# Mutations in a helical minibinder against a DUF3800 protein

A leucine lay at the centre of this binding site, on a target helix with a glutamate one turn before it and a valine one turn after. The target was a DUF3800 domain-containing protein from Streptosporangiaceae, possibly a single domain of it, and the binder was a 65-residue minibinder with two helices. All structures and binding effects here were computed, and experiments would be needed to confirm them.

Target sequence: MHPPASPLAGFIDESVHTDVCLYVVGLVLADPGVTEEVRKLLCAVIPTARPPHWSKEDKQTRAALIREVAALPISARVYGCRYERPKRKEAARSRALTWLVQELPRSVRCLVLAEREASQDRHDRRVLGGLAGRAPAFTYSHAPIAKEPLLWAADVIVSSTAKALARREDPRTQGLGRILTHVGCEPR

Starting binder: MRRGMSPRERRRRRRRRRRYARRKARAIEQLAAAVEASRGNPRKRRRLEELLRNTQRNLPILLAE

The central leucine was target L41, flanked by E37 and V45. In the starting model, the binder's first helix ran along this stretch, with L31 against target E37, R23 against A44, and Y20 and K24 reaching V45 and E68. From the second helix, L51 and T55 covered target L41, while R47 and L48 met a loop carrying D31 and V34. Every mutation below was made in the binder, on the best design so far.

## Design 1: K24I/K44N

Predicted affinity fell with K24I/K44N. Binder K24 had rested on target V45 and formed a salt bridge with E68, whereas K44 had only grazed G33, V34 and E37. Isoleucine cannot form that salt bridge, which suggested one cause. However, the variant could not be placed on the target with confidence, and the two mutations were not separated.

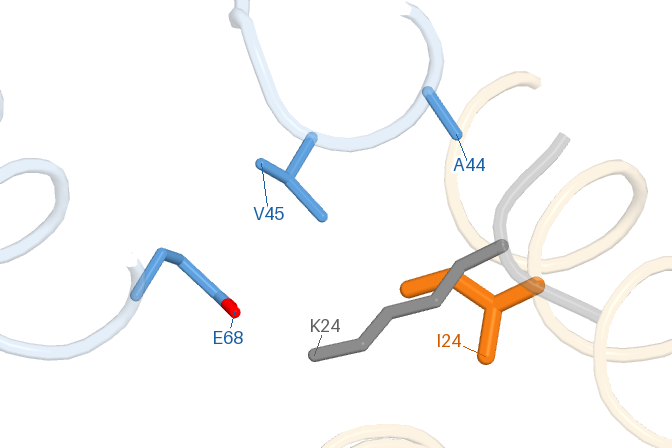
K24I is overlaid on the earlier pose near target A44, V45 and E68, with the old side chain gray, the new one orange and target residues blue. In every panel, a dashed line is a polar contact in that particular model; the discussion ignores those that don't recur across predictions.

## Design 2: L48N

The L48N design ranked worse than the start. Leucine at this second-helix position had lain against target V34 and E37, and no reliable binding pose emerged with asparagine. A shorter, polar side chain was probably a poor cover for the valine and the nonpolar stem of the glutamate.

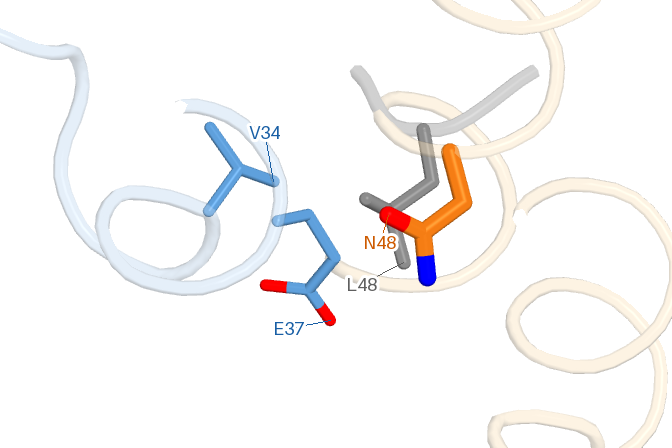
L48N is shown beside target V34 and E37.

## Design 3: R23M/K24L

R23M/K24L brought a predicted loss. Binder R23 had leaned on target A44 and hydrogen-bonded to the backbone of A44 and I46. Methionine and leucine offered nonpolar surface, but could supply neither those bonds nor the K24 salt bridge to target E68. The pose became uncertain, and either mutation could have been responsible.

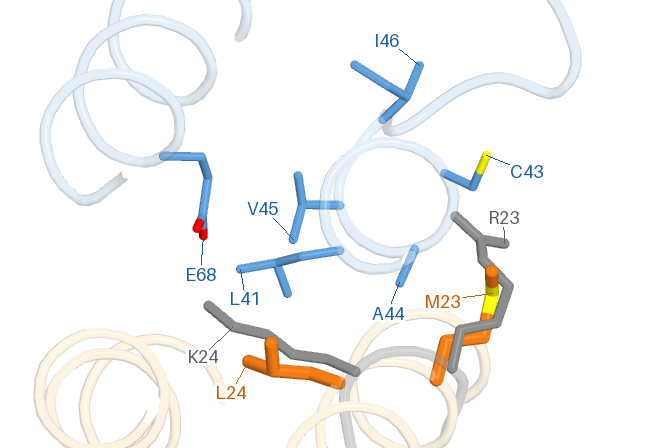
R23M/K24L is overlaid on the earlier pose near target A44, V45, I46 and E68.

## Design 4: K44V/R47E

With K44V/R47E, predicted affinity rose, making this the best design so far. Binder V44 settled against target G33, where a glycine leaves room for a compact side chain to approach. Position 47 gave up its salt bridge with target D31 and put a like charge nearby, though E47 also touched V34. Elsewhere, binder R43 gained a hydrogen bond to target S6, and R23 lost its bond to the I46 backbone.

The new packing and hydrogen bond may have outweighed the unfavorable charge, but neither mutation could be credited alone. Both were carried forward.

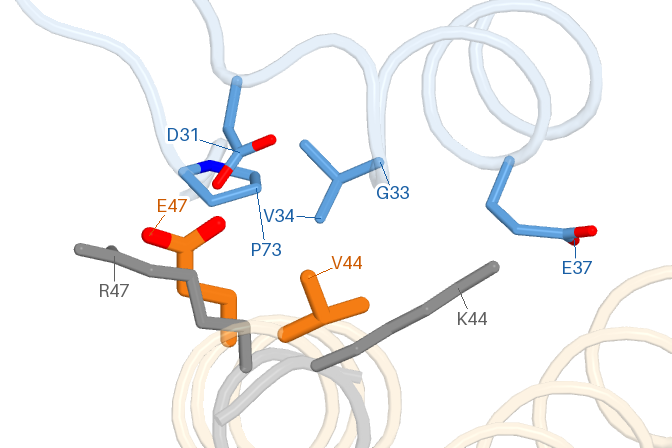
K44V/R47E is shown with target D31, G33, V34, E37 and P73.

## Design 5: Y20R

The predicted effect of Y20R was negative. Tyrosine in the binder's first helix had packed against target V45, while arginine instead hydrogen-bonded to that residue's backbone. The extra polar bond apparently did not make up for the lost nonpolar contact.

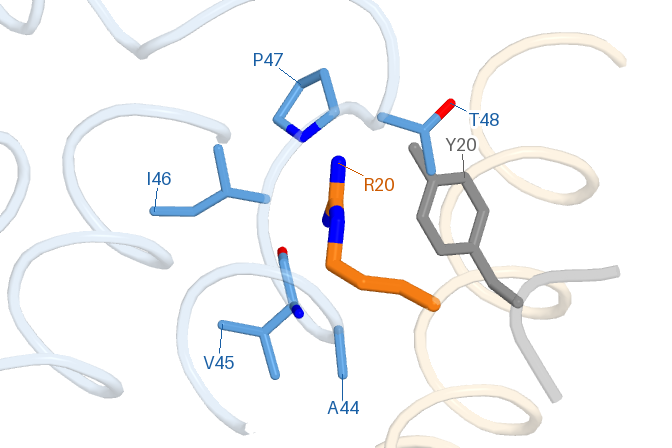
Y20R is shown near target A44, V45, I46 and P47.

## Design 6: L59F

L59F was inferior by the score to the K44V/R47E design. Neither leucine nor phenylalanine at this second-helix position touched the target consistently. The hydrogen bond from binder R43 to target S6 disappeared, hinting at an indirect shift, but no contact at position 59 explained the result.

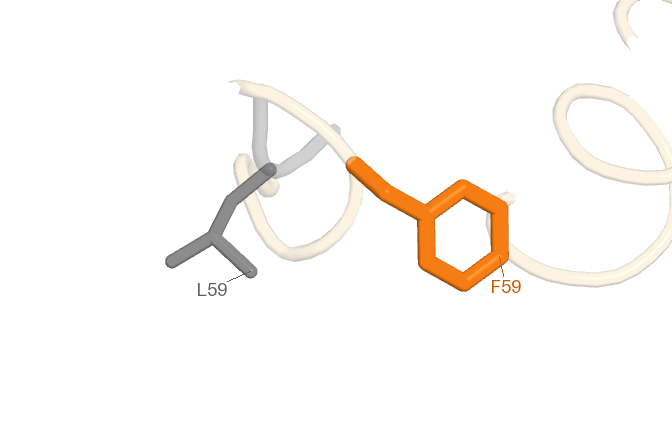
L59F is shown with no target residue close enough to be drawn.

## Design 7: L48P

Predicted affinity fell sharply with L48P. The leucine that had covered target V34 and E37 was again removed, and the model found no dependable pose. Proline also lacks the backbone NH needed within a helix, so it may have distorted the second helix. Together with L48N, this suggested a need for a sizeable, helix-compatible nonpolar residue here.

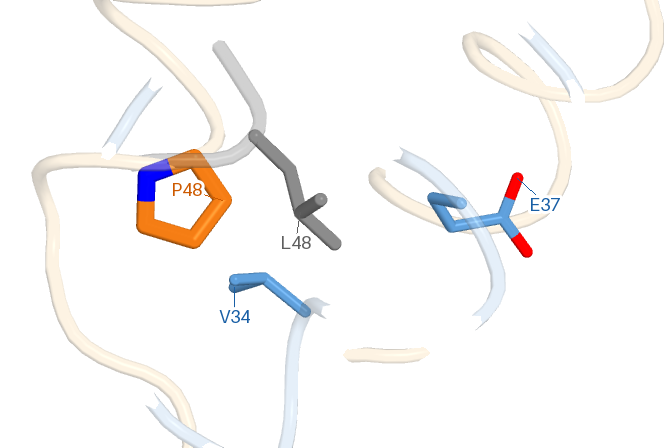
L48P is overlaid on the earlier pose beside target V34 and E37.

## Design 8: E65D

E65D left predicted affinity essentially unchanged. The binder's terminal glutamate had only brushed target Q60. With aspartate, a backbone hydrogen bond to Q60 appeared, and binder I61 came to rest on target R67. These additions near a presumably mobile chain end brought no clear benefit, and the mutation was not kept.

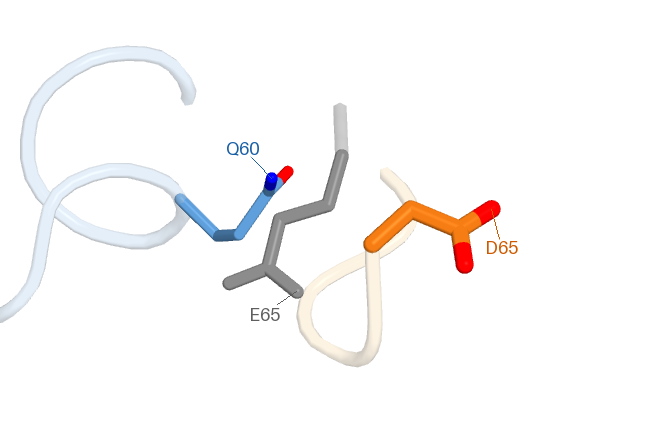
E65D is shown near target Q60, with the old binder overlaid on the new pose.

## Design 9: A64F

A64F produced a large predicted loss. The alanine, at the end of the binder's second helix, had made no persistent target contact, yet the phenylalanine variant had no trustworthy pose. A large ring might have crowded the nearby target helix carrying Q60 and R67, although the contacts did not establish this.

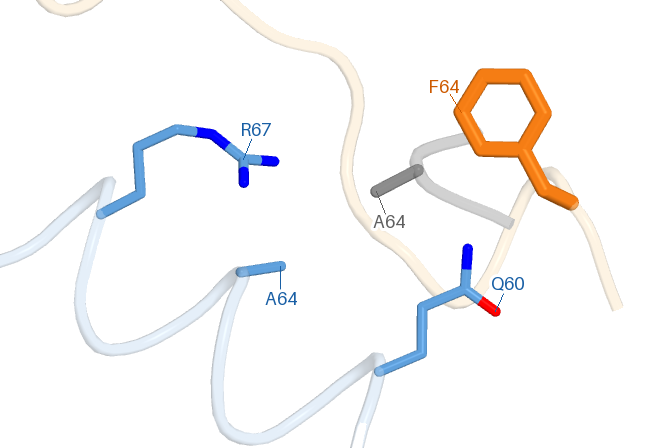
A64F is overlaid on the earlier pose near target Q60, A64 and R67.

## Design 10: R23V/E65Y

The R23V/E65Y design ranked far worse. In the best design so far, binder R23 lay on target A44 and hydrogen-bonded to the backbone of C43, while E65 hardly reached Q60. Valine has neither arginine's reach nor its hydrogen-bond donors, making position 23 a plausible cause. With the pose unresolved, harm from the bulky terminal tyrosine could not be excluded.

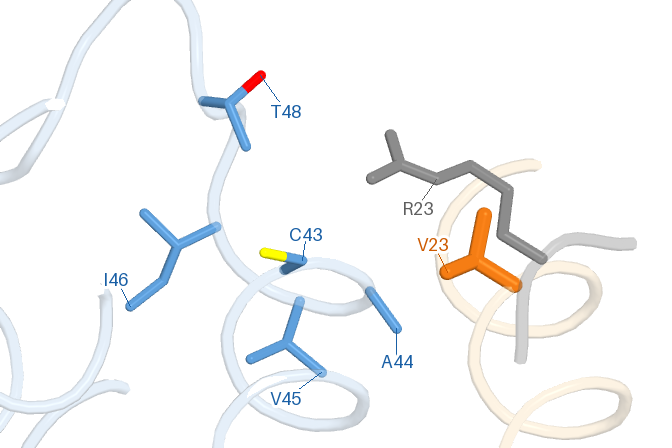
R23V is shown near target C43, A44, V45 and I46.

## Design 11: R23E/L31H

For R23E/L31H, the predicted effect was strongly negative. Glutamate could not donate the hydrogen bond that binder R23 had made to the target C43 backbone. Histidine put a polar ring in place of L31, which by then only skimmed target E37. No convincing pose was found. Every replacement of R23 so far had fared poorly, but each had come with another mutation.

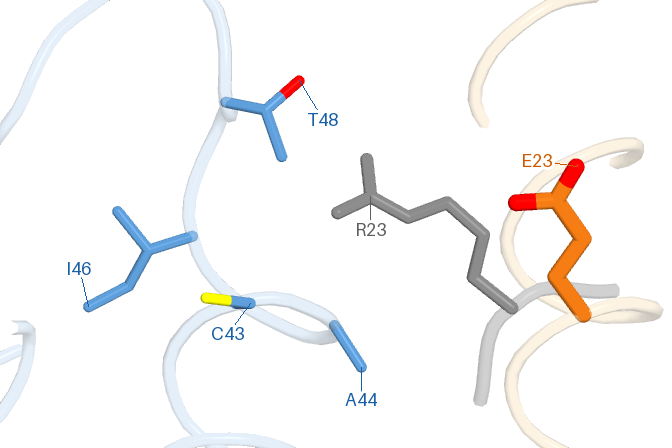
R23E is overlaid on the earlier pose near target C43, A44 and I46.

## Design 12: L31S

L31S alone lowered predicted affinity steeply and left the binding pose undefined. The leucine's faint contact with target E37 seemed too little to explain so large an effect. It may also have helped hold the binder's two helices together, a job for which a small polar serine is poorly suited. This result meant that L31H could have contributed to the preceding loss.

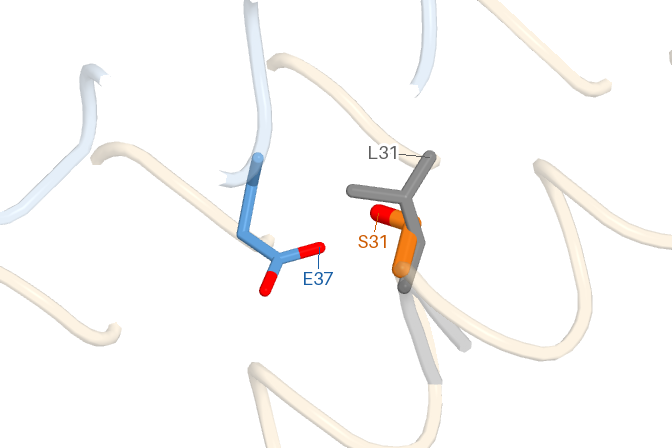
L31S is overlaid on the earlier pose beside target E37.

## Design 13: E47L

E47L gave a predicted gain and became the best design so far. Binder E47 had touched target V34 while holding a negative charge close to D31. Leucine removed that likely repulsion and packed against D31, V34 and P73, spanning two target loops. Although the starting arginine had formed a salt bridge here, the valine and proline apparently made this a good place for an aliphatic side chain.

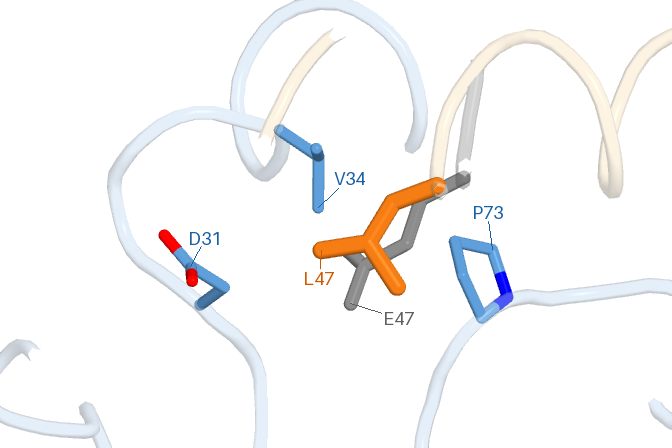
E47L is shown with target D31, V34 and P73.

## Design 14: A34L

A34L was far inferior by the score to the E47L design. Binder A34, on the first helix, had already been in contact with target E37, and the leucine variant could not be docked with any certainty. Where a methyl group was enough to reach the target, a larger side chain probably lacked room.

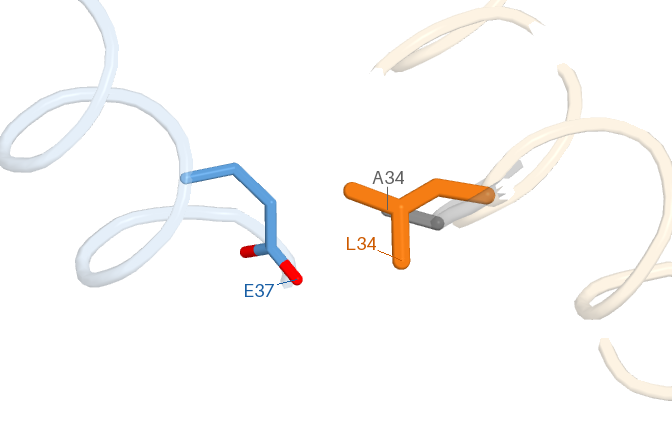
A34L is shown next to target E37.

## Design 15: R16K/Y20I

Predicted affinity rose with R16K/Y20I, and both mutations were carried forward. Binder position 16 had no lasting target contact as arginine or lysine. Y20, which by this stage lay on target P47, gave way to an isoleucine that packed on V45. Further along, binder A27 gained contact with target L41, and L31 and L51 packed against E37.

The smaller nonpolar side chain may have let the binder sit closer to the target helix. That reading fitted the loss with Y20R, but Y20I was not tested apart from R16K.

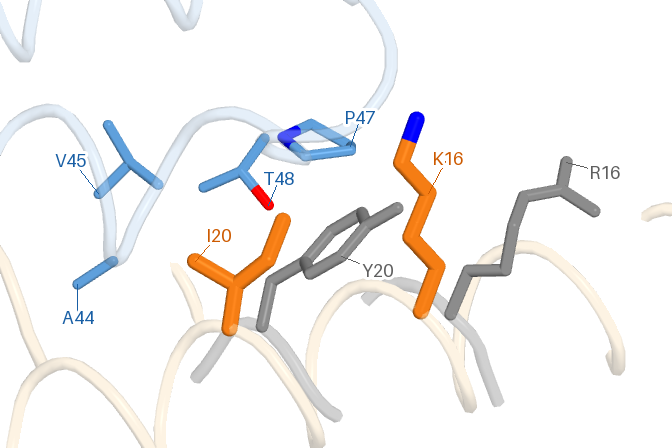
R16K/Y20I is shown with target A44, V45, P47 and T48.

## Design 16: A27D/L47F

A27D/L47F ranked far worse than the R16K/Y20I design and yielded no credible pose. Binder A27 had sat on target L41, so aspartate would have pressed a charge against the site's central leucine. Phenylalanine may also have been too bulky for the space L47 filled among target D31, V34 and P73. Either could have accounted for the loss.

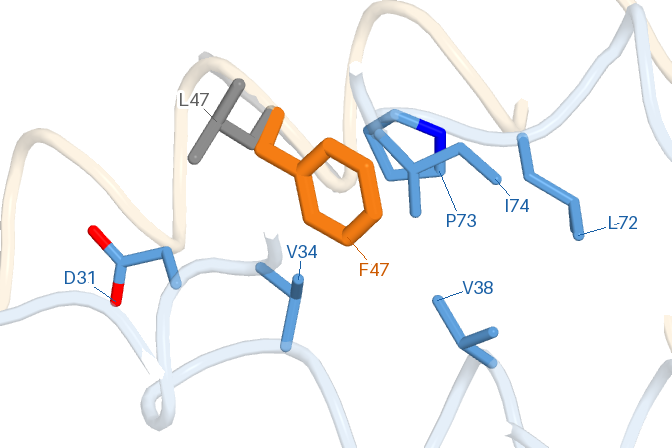
L47F is overlaid on the earlier pose near target D31, V34, L72 and P73.

## Design 17: Q30I

Q30I resulted in a predicted loss. The first-helix glutamine had made only glancing contact with target E37 and K40. Isoleucine packed on K40, but the distant contact between binder I61 and target R67 was lost. A polar residue may have better suited this charged edge, or the branched side chain may have shifted the helix.

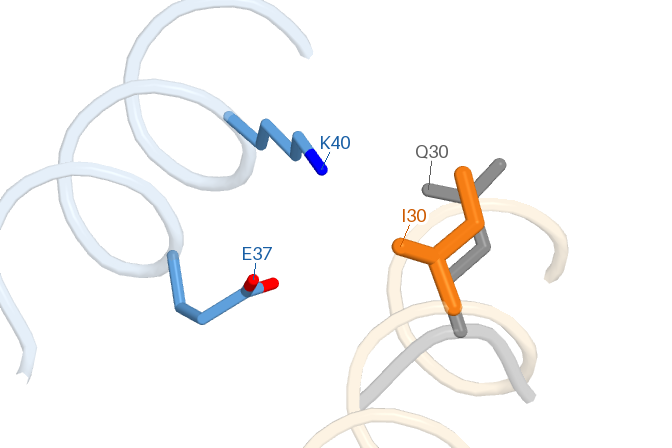
Q30I is shown beside target E37 and K40.

## Design 18: A25R

A25R was superior by the score and was kept. Neither alanine nor arginine at this first-helix position made a sustained target contact, so the contacts did not explain the gain. An indirect effect through the binder's conformation or charge remained possible.

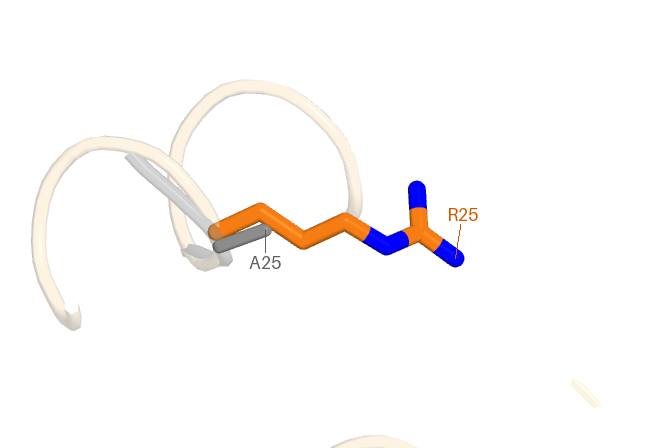
A25R is shown with no target residue near enough to be drawn.

## The resulting complex

Design 18 was the best overall, carrying R16K/Y20I/A25R/K44V/R47L relative to the start. It ranked far better than the starting binder, and its interface was predicted with confidence.

Final binder: MRRGMSPRERRRRRRKRRRIARRKRRAIEQLAAAVEASRGNPRVRRLLEELLRNTQRNLPILLAE

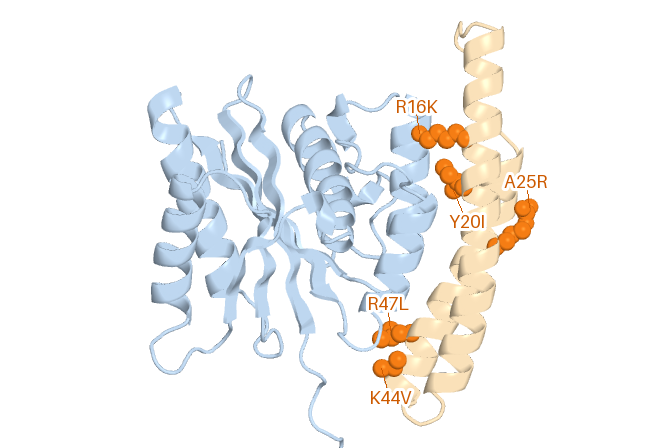
The final complex is shown with the target pale blue, the binder pale orange and side chains that differ from the start as orange spheres.

## What this target wants from a binder

The predictions favored nonpolar coverage of the target helix from E37 to V45 and its neighboring loops. Binder A27, L51 and T55 covered target L41, with L51 also reaching L72 and P73, while I20 lay on V45 and V44 on G33. Single mutations gave the clearest support to leucine at binder positions 31, 47 and 48, facing target E37, V34 and P73, and to a small residue at position 34.

Polar contacts surrounded this patch. The models favored keeping binder R23 for the target backbone near A44 and K24 for E68, though both were only tested in double mutants. Salt bridges also joined binder R13, R43 and E50 to target D58, D31 and R178, respectively, and binder N54 hydrogen-bonded to the A71 backbone. None of those four binder positions was varied.

The predictions argued against polar replacements for L31 or L48, proline at 48, an acid facing target D31, arginine at binder position 20, and added bulk at 34 or 64. A charge against target L41 was also suspect, though never isolated. New contacts at the margins, as with Q30I and E65D, did not improve predicted affinity, and the models generally favored a close fit over the central patch.